Mutating a minibinder against the cobalamin biosynthesis protein CbiX

A tryptophan in one of the target's helices is the landmark of this site, and the starting binder gathers side chains from two helices around it. The target is the cobalamin biosynthesis protein CbiX from Burkholderiales, possibly a single domain of it, and the binder is a helical miniprotein of 64 residues. All structures and effects on binding are computed, and none has been tested by experiment.

Target sequence: MQACGNTHCIILFAHGSRDPGWRVPIEAVAERIRQLAPGTTVACAYLEFTMPELSTAVNQVLADGARTITIWPMFLGVGRHAREDLPKLVDALRAQHPQARFCLQAPIAEHPEVLQAMAQAMLQDPFL

Starting binder: DPLVVLLLVQQTMGEADYVSDEMMEIWHKMVKIFEENDKSGFSSEEAREFYRLAREFFRIHFSQ

Predicted starting complex, target first:
Amino acid sequence: MQACGNTHCIILFAHGSRDPGWRVPIEAVAERIRQLAPGTTVACAYLEFTMPELSTAVNQVLADGARTITIWPMFLGVGRHAREDLPKLVDALRAQHPQARFCLQAPIAEHPEVLQAMAQAMLQDPFL
Amino acid sequence: DPLVVLLLVQQTMGEADYVSDEMMEIWHKMVKIFEENDKSGFSSEEAREFYRLAREFFRIHFSQ
Repeated sequence: MQACGNTHCIILFAHGSRDPGWRVPIEAVAERIRQLAPGTTVACAYLEFTMPELSTAVNQVLADGARTITIWPMFLGVGRHAREDLPKLVDALRAQHPQARFCLQAPIAEHPEVLQAMAQAMLQDPFL
Repeated sequence: DPLVVLLLVQQTMGEADYVSDEMMEIWHKMVKIFEENDKSGFSSEEAREFYRLAREFFRIHFSQ
């Protein structure tokens, strides 16, 4: 039996930036997931400029024992490159790792609970 | 929740065609406030400044 008992991993996938603080909110989300569900494996990956890239993160979590991977795009909306490029990246990962299963979720900002939270944050207006 | 707002600012910058120096400066200030207060909690004054910065960020973004 491998030391890791959890075969499922969540990958938070975001844009990258050369800015050193770019990872801060993404890593904060990952930490909150771990606090809410301590047995859940969570990793962060980035499109460019910020390490690790998606393929590197996938290789690492598979090496750690994951067999199912859910990818959450941490995007506000559907930019052409993210909408077209991410599915292609995931298809390549499926081909490279046929014994793993990948689920690519819709961008996180499209989910009703996230939209609700964004709306509630915007109501922190002192004129309301 | 400050994290929700910080994520919104980040995603807006990541998808924008143009990010001005002023928008980047606001981002740096927001990240600093967030890092200092996420675990310990925001005072009323820190929360007010954080949300003020967010409103200014979007004002600049939508005026471009």

The binder's first helix lies along a largely nonpolar stretch of the target that includes Trp22, Pro25, Val29, Leu76 and Met118. Its second helix covers the target's Asp19, Val24 and Ala28. Each trial mutates the binder and is compared with the best design so far, initially the starting sequence.

Trial 1. Q10L with W27A ranks far lower. In the starting design, Gln10 of the first helix hydrogen bonds to the backbone of target Trp22 and lies against Trp22 and Ile26. Trp27 of the second helix hydrogen bonds to target Asp19 and covers Trp22 and Pro25. The mutant cannot be placed reliably on the target. Neither new side chain can form a hydrogen bond, and alanine removes a large ring, so the loss may reflect either mutation or both.

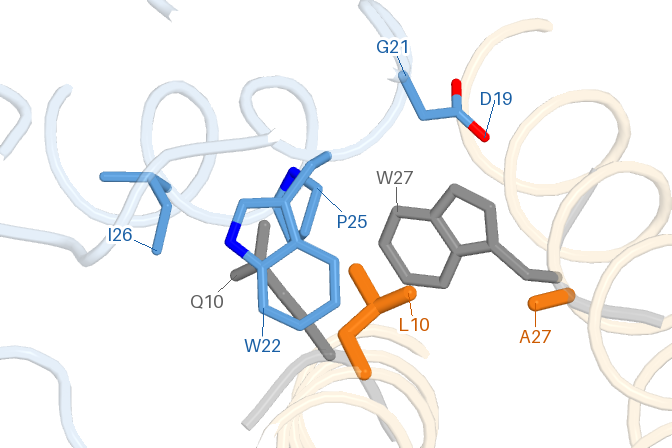
Q10L and W27A near target Asp19, Trp22, Pro25 and Ile26, with old side chains in gray, new ones in orange and target residues in blue. Dashes in these pictures mark polar contacts in a single prediction; the text counts only contacts that most of the models share.

Trial 2. With L8E and Q10A, the modelled interface deteriorates sharply. Leu8, in the first helix, sits among target Leu76, Met118 and Met122, whereas glutamate keeps only Met118. Ala10 just grazes target Trp22 and has no side-chain hydrogen bond. A charge in a greasy patch and a gap beside the tryptophan are both plausible costs, and this pair does not separate them.

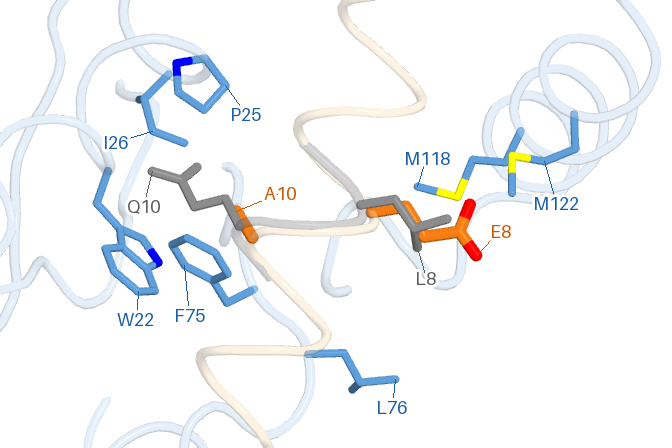
L8E and Q10A with target Trp22, Ile26, Leu76, Met118 and Met122.

Trial 3. The combination of Q10M and D38T is predicted to bind worse. Met10 touches target Trp22, Pro25 and Ile26, but lacks the amide that bonded to the Trp22 backbone. Asp38, in the loop after the second helix, forms a salt bridge with target Arg32, while threonine makes no lasting contact. Two polar links disappear, and the added nonpolar contact apparently does not make up for them.

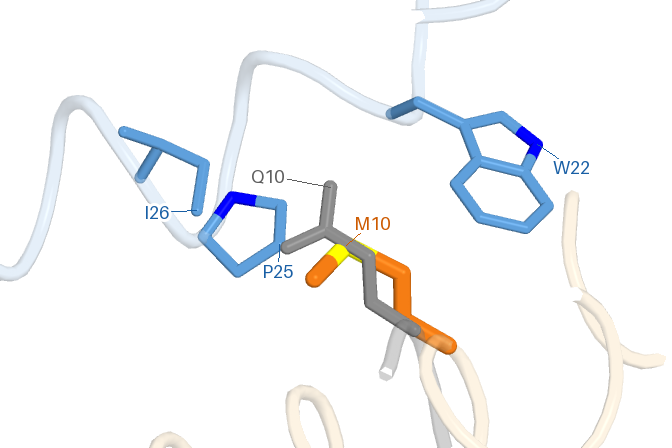
Q10M beside target Trp22, Pro25 and Ile26.

Trial 4. W27Y alone makes the modelled interaction weaker. Tyrosine still meets target Trp22, but gives up the contact with Pro25 and hydrogen bonds to the backbone of Gly21 instead of to Asp19. Tryptophan probably fits better because its larger ring spans both nonpolar residues while its NH reaches the aspartate.

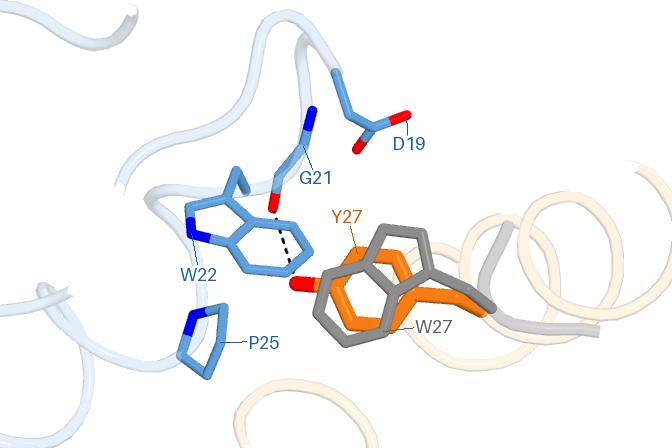
W27Y among target Asp19, Gly21, Trp22 and Pro25.

Trial 5. L7A plus E35D is computed to be strongly unfavorable. Leu7, in the first helix, rests on target Pro25 and Val29, while alanine only brushes Pro25. In the second helix, shortening Glu35 to aspartate leaves little of its contact with target Val24. Both mutations withdraw carbon from nonpolar surfaces. The leucine's loss looks the more serious, although it is not tested alone.

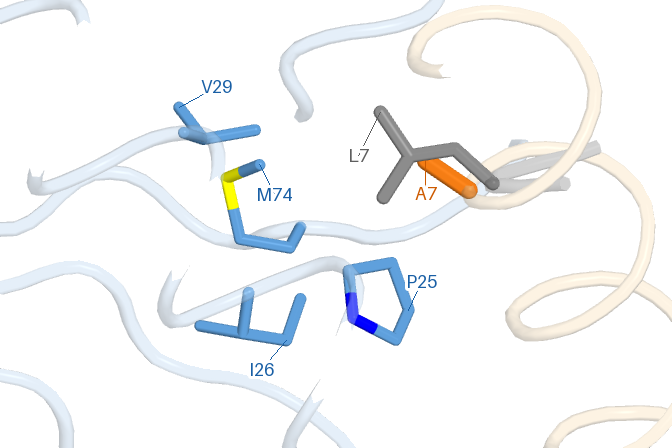
L7A near target Pro25, Ile26, Val29 and Met74.

Trial 6. Q10I paired with R55W ranks lower. Ile10 contacts target Trp22, Pro25 and Ile26 without the backbone hydrogen bond. In the third helix, Arg55 only skims target Gln124 and Pro126, whereas tryptophan bonds to the Gln124 backbone and leans on Pro126. Meanwhile, binder Trp27 loses its hold on target Asp19 and Trp22. The disturbance around Trp22 may outweigh the gain at the edge.

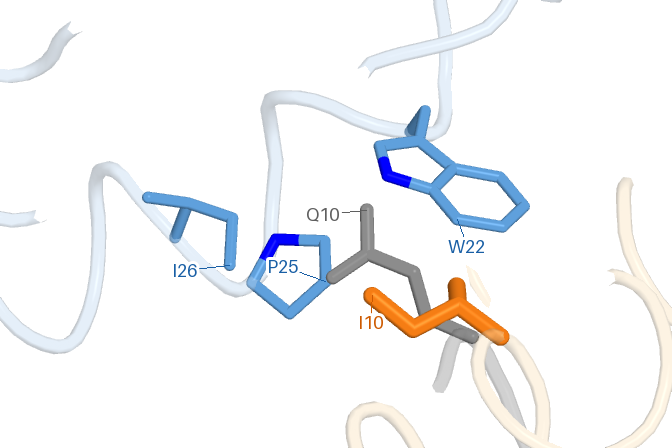
Q10I beside target Trp22, Pro25 and Ile26.

Trial 7. Q10Y by itself weakens the modelled interaction greatly. The ring touches target Trp22, Pro25 and Ile26, but the hydrogen bond to the Trp22 backbone is gone. Binder Glu15 and Met24 also lose contact with target His15 and Asp19, respectively. Every replacement of Gln10 so far lacks that bond, which suggests that the amide is worth more than extra nonpolar surface. Tyrosine's bulk may add to the cost.

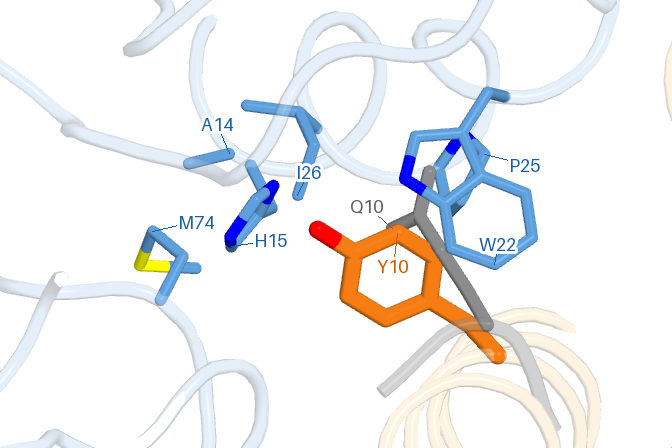
Q10Y surrounded by target His15, Trp22, Pro25, Ile26 and Met74.

Trial 8. D1E leaves predicted binding essentially unchanged. At the binder's N-terminus, glutamate preserves the aspartate's salt bridge with target Arg32, and its backbone gains a hydrogen bond to target Gln124. Binder Val4 loses contact with target Ala117. Either acid seems to fit at this chain end, and the mutation is not kept.

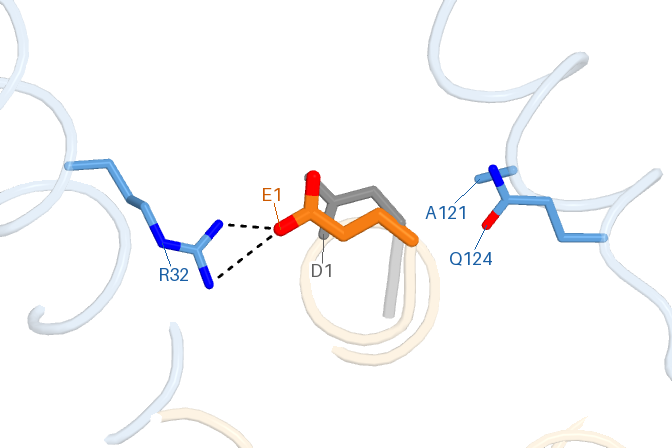
D1E with target Arg32, Ala121 and Gln124.

Trial 9. Q11V together with F34D is predicted to bind much worse. Gln11, in the first helix, reaches target Met74, Phe75 and Leu76 and hydrogen bonds to the Leu76 backbone. Phe34, in the second helix, covers target Val24 and Ala28. No dependable arrangement of the mutant complex emerges. Valine may be too short to reach the target loop, and aspartate puts a charge where a ring met nonpolar side chains, so either could be responsible.

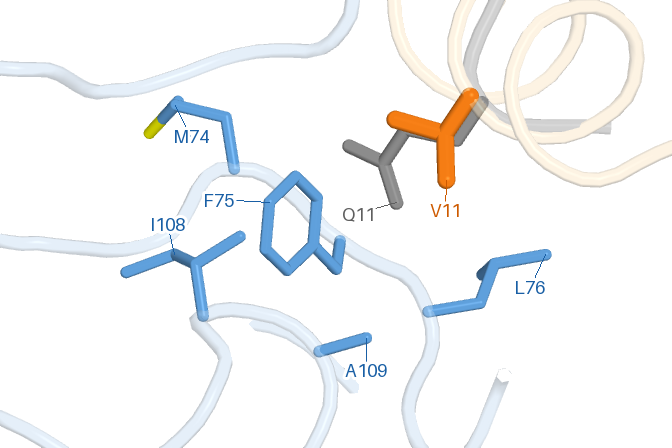
Q11V near target Met74, Phe75, Leu76 and Ile108.

Trial 10. The modelled interface deteriorates severely with L3F and W27Y. Leu3, near the start of the first helix, nestles among target Pro25, Ala28, Val29 and Arg32, and Trp27 links target Asp19, Trp22 and Pro25. The mutant's position on the target is too uncertain to read contacts from. W27Y alone costs less, which hints that phenylalanine adds a problem of its own.

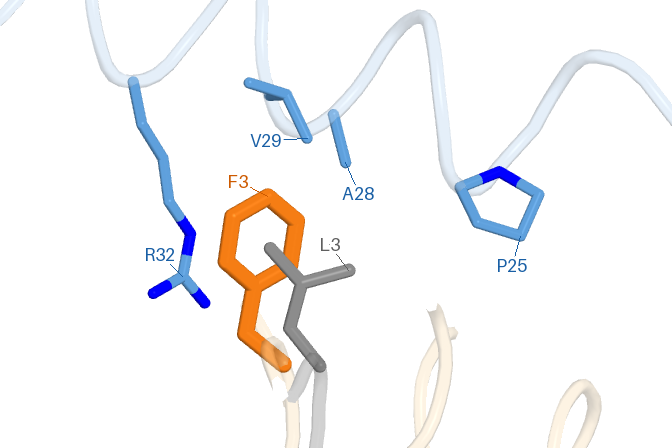
L3F against target Pro25, Ala28, Val29 and Arg32.

Trial 11. D1N ranks about level with the best design so far. Asparagine gives up the salt bridge with target Arg32 and makes only a glancing contact with Ala121. The terminal salt bridge therefore seems dispensable, perhaps because it is exposed to water and binder Asp38 can pair with the same arginine. Asp1 stays.

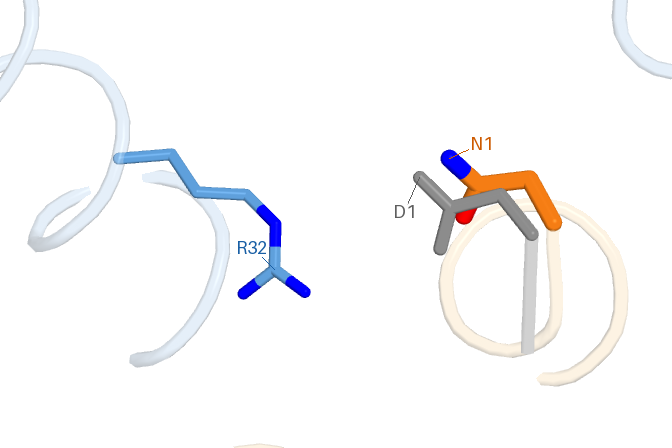
D1N near target Arg32.

Trial 12. L7I with E35Q makes no appreciable difference to the modelled interaction. Ile7 touches target Pro25, Val29 and Met74 only lightly, where leucine sat firmly against the first two. Gln35 keeps the contact with target Val24, and binder Gln11 gains contact with target His15, including a backbone hydrogen bond. Compared with trial 5, this suggests that preserving side-chain size matters more here than exact shape or charge. Neither mutation is carried forward.

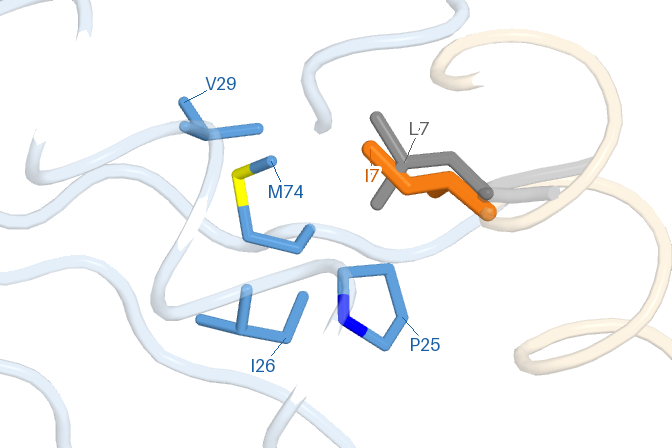
L7I near target Pro25, Ile26, Val29 and Met74.

Trial 13. L3F combined with D38N ranks much lower. The mutations replace the leucine lodged among target Pro25, Ala28, Val29 and Arg32, and neutralize an acid that pairs with Arg32. The prediction yields no trustworthy binding position. Both designs containing Phe3 behave this way, so the ring may be too bulky for the space, though each carries a second mutation.

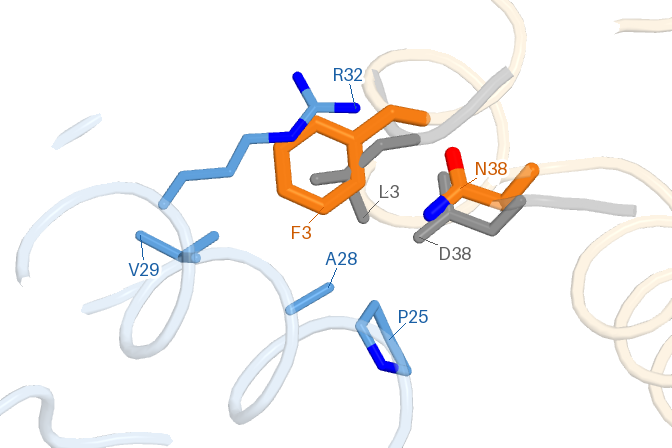
L3F and D38N with target Pro25, Ala28, Val29 and Arg32.

Trial 14. With G14A, the modelled interface improves. Gly14, in the first helix, scarcely reaches target His15 and Trp22, while alanine's methyl group sits against both. Binder Glu15 loses its contact with target His15, evidently at little cost. The methyl probably fills a small gap, and alanine also favors a helix more than glycine does. This becomes the best design so far, and the next trials carry G14A.

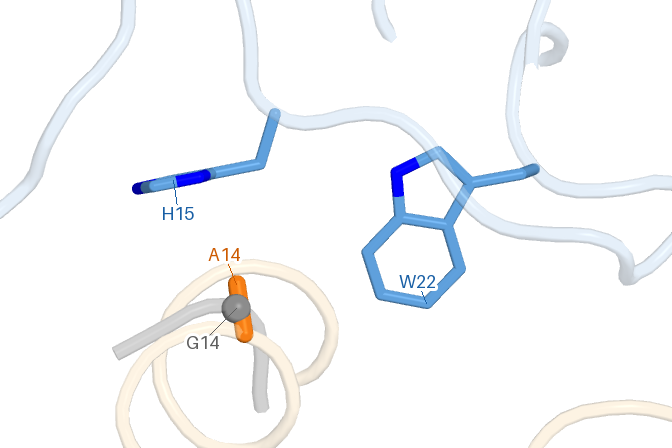
G14A next to target His15 and Trp22.

Trial 15. L3R is computed to be highly unfavorable. Leucine's contacts with target Pro25, Ala28, Val29 and Arg32 give way to a complex that cannot be modelled with confidence. As a single mutation, this shows that position 3 is sensitive in its own right. Arginine likely suffers from bringing a long, charged side chain into a mostly nonpolar hollow beside the target's own positive Arg32.

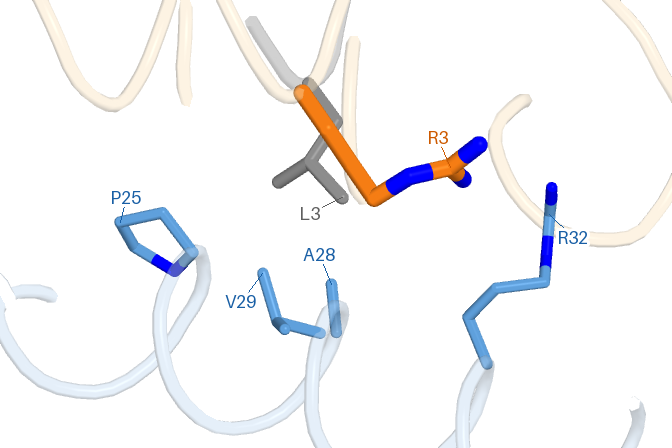
L3R against target Pro25, Ala28, Val29 and Arg32.

Trial 16. L3W and R55M make the modelled interaction far weaker. Trp3 retains target Val29 and Arg32 but loses Pro25 and Ala28, so the larger side chain actually reaches less of the hollow. Met55 touches target Pro126, as Arg55 does in the best design so far. The contacts point toward position 3, in keeping with the phenylalanine trials, although R55M may contribute.

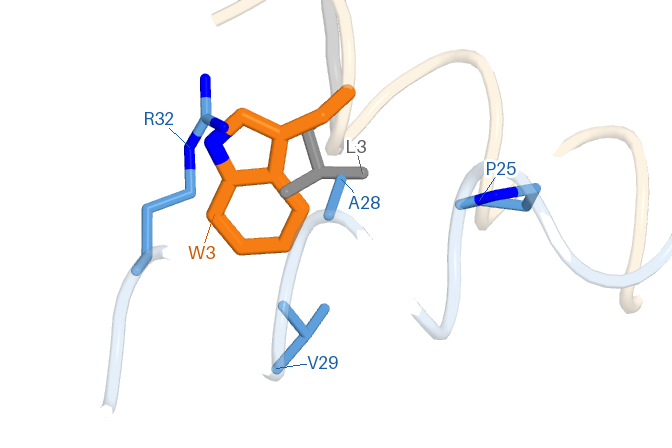
L3W against target Pro25, Ala28, Val29 and Arg32.

Trial 17. P2H with Q11M is predicted to bind better. Neither proline nor histidine at position 2 makes sustained contact with the target. In the best design so far, Gln11 hydrogen bonds to the backbone of target Met74 and touches Leu76. Methionine trades that bond for contact with Met74, Phe75 and Leu76 together. Binder Glu15 gains contact with target Leu76 and a hydrogen bond to its backbone, and the backbone of binder Asp1 bonds to target Gln124, while binder Leu8 loses Leu76. A flexible, nonpolar side chain plausibly suits this loop, but an indirect effect of P2H cannot be excluded. Both mutations join G14A in the best design so far.

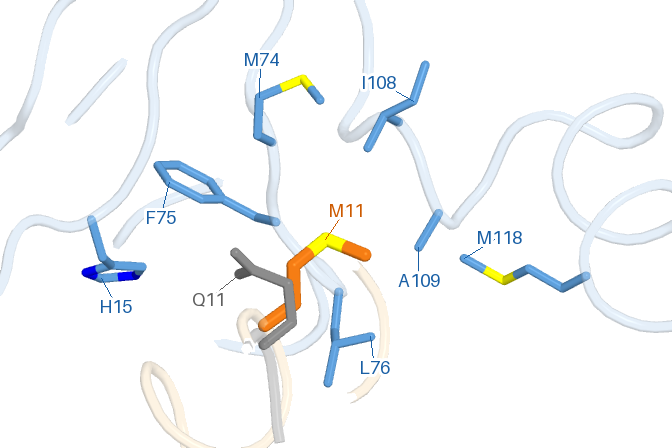
Q11M among target His15, Met74, Phe75, Leu76, Ile108 and Met118.

Trial 18. L3Q plus D38P ranks far lower. Gln3 hydrogen bonds to target Arg32 but abandons leucine's nonpolar contacts, and Pro38 loses the salt bridge to the same arginine. Binder Leu7 also shifts from target Val29 toward Met74. A hydrogen bond seems a poor substitute for filling the hollow, though proline's constraint on the loop could share the blame.

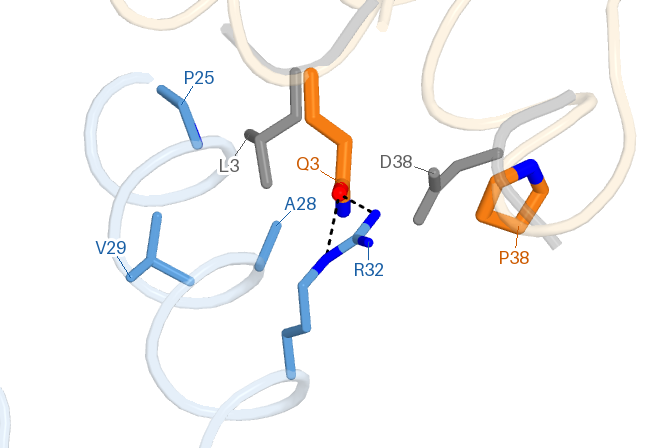
L3Q and D38P with target Pro25, Ala28, Val29 and Arg32.

The best design overall comes from trial 17 and carries P2H, Q11M and G14A. It ranks far higher than the start, and its interface is predicted with confidence.

Final binder: DHLVVLLLVQMTMAEADYVSDEMMEIWHKMVKIFEENDKSGFSSEEAREFYRLAREFFRIHFSQ

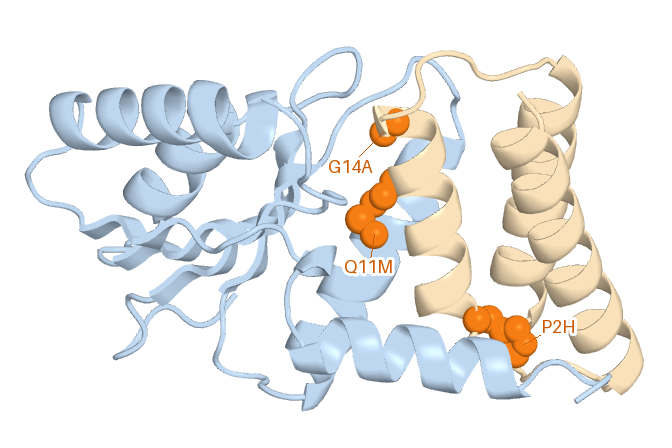
The whole final complex, with the target in pale blue, the binder in pale orange and the side chains that differ from the start as orange spheres.

Against this target, the predictions favor a first helix with closely fitted nonpolar side chains. Leucine is preferred at binder position 3, among target Pro25, Ala28, Val29 and Arg32, where every design with an aromatic, charged or polar replacement ranks far lower. Position 7 appears to need leucine or isoleucine near target Pro25 and Val29, and position 8 a nonpolar group against Met118. The best design also places methionine at 11, along the target's Met74 to Leu76 loop, and alanine at 14, against His15 and Trp22.

Around target Trp22, the models favor side chains that combine close contact with a hydrogen bond: binder Gln10 to the Trp22 backbone and binder Trp27 to Asp19. Binder Phe34 over target Val24 and Ala28, and Asp38 beside Arg32, are reasonable to keep, though neither is mutated alone. In the final model, the third helix adds Arg48, Tyr51 and Arg55 along the target's C-terminal end, including a salt bridge from Arg55 to target Asp125, but their contribution is unresolved. Position 1 seems tolerant. The predictions argue against placing charges on the nonpolar patches, shrinking the side chains that cover them, and trading the hydrogen bond at position 10 for bulk.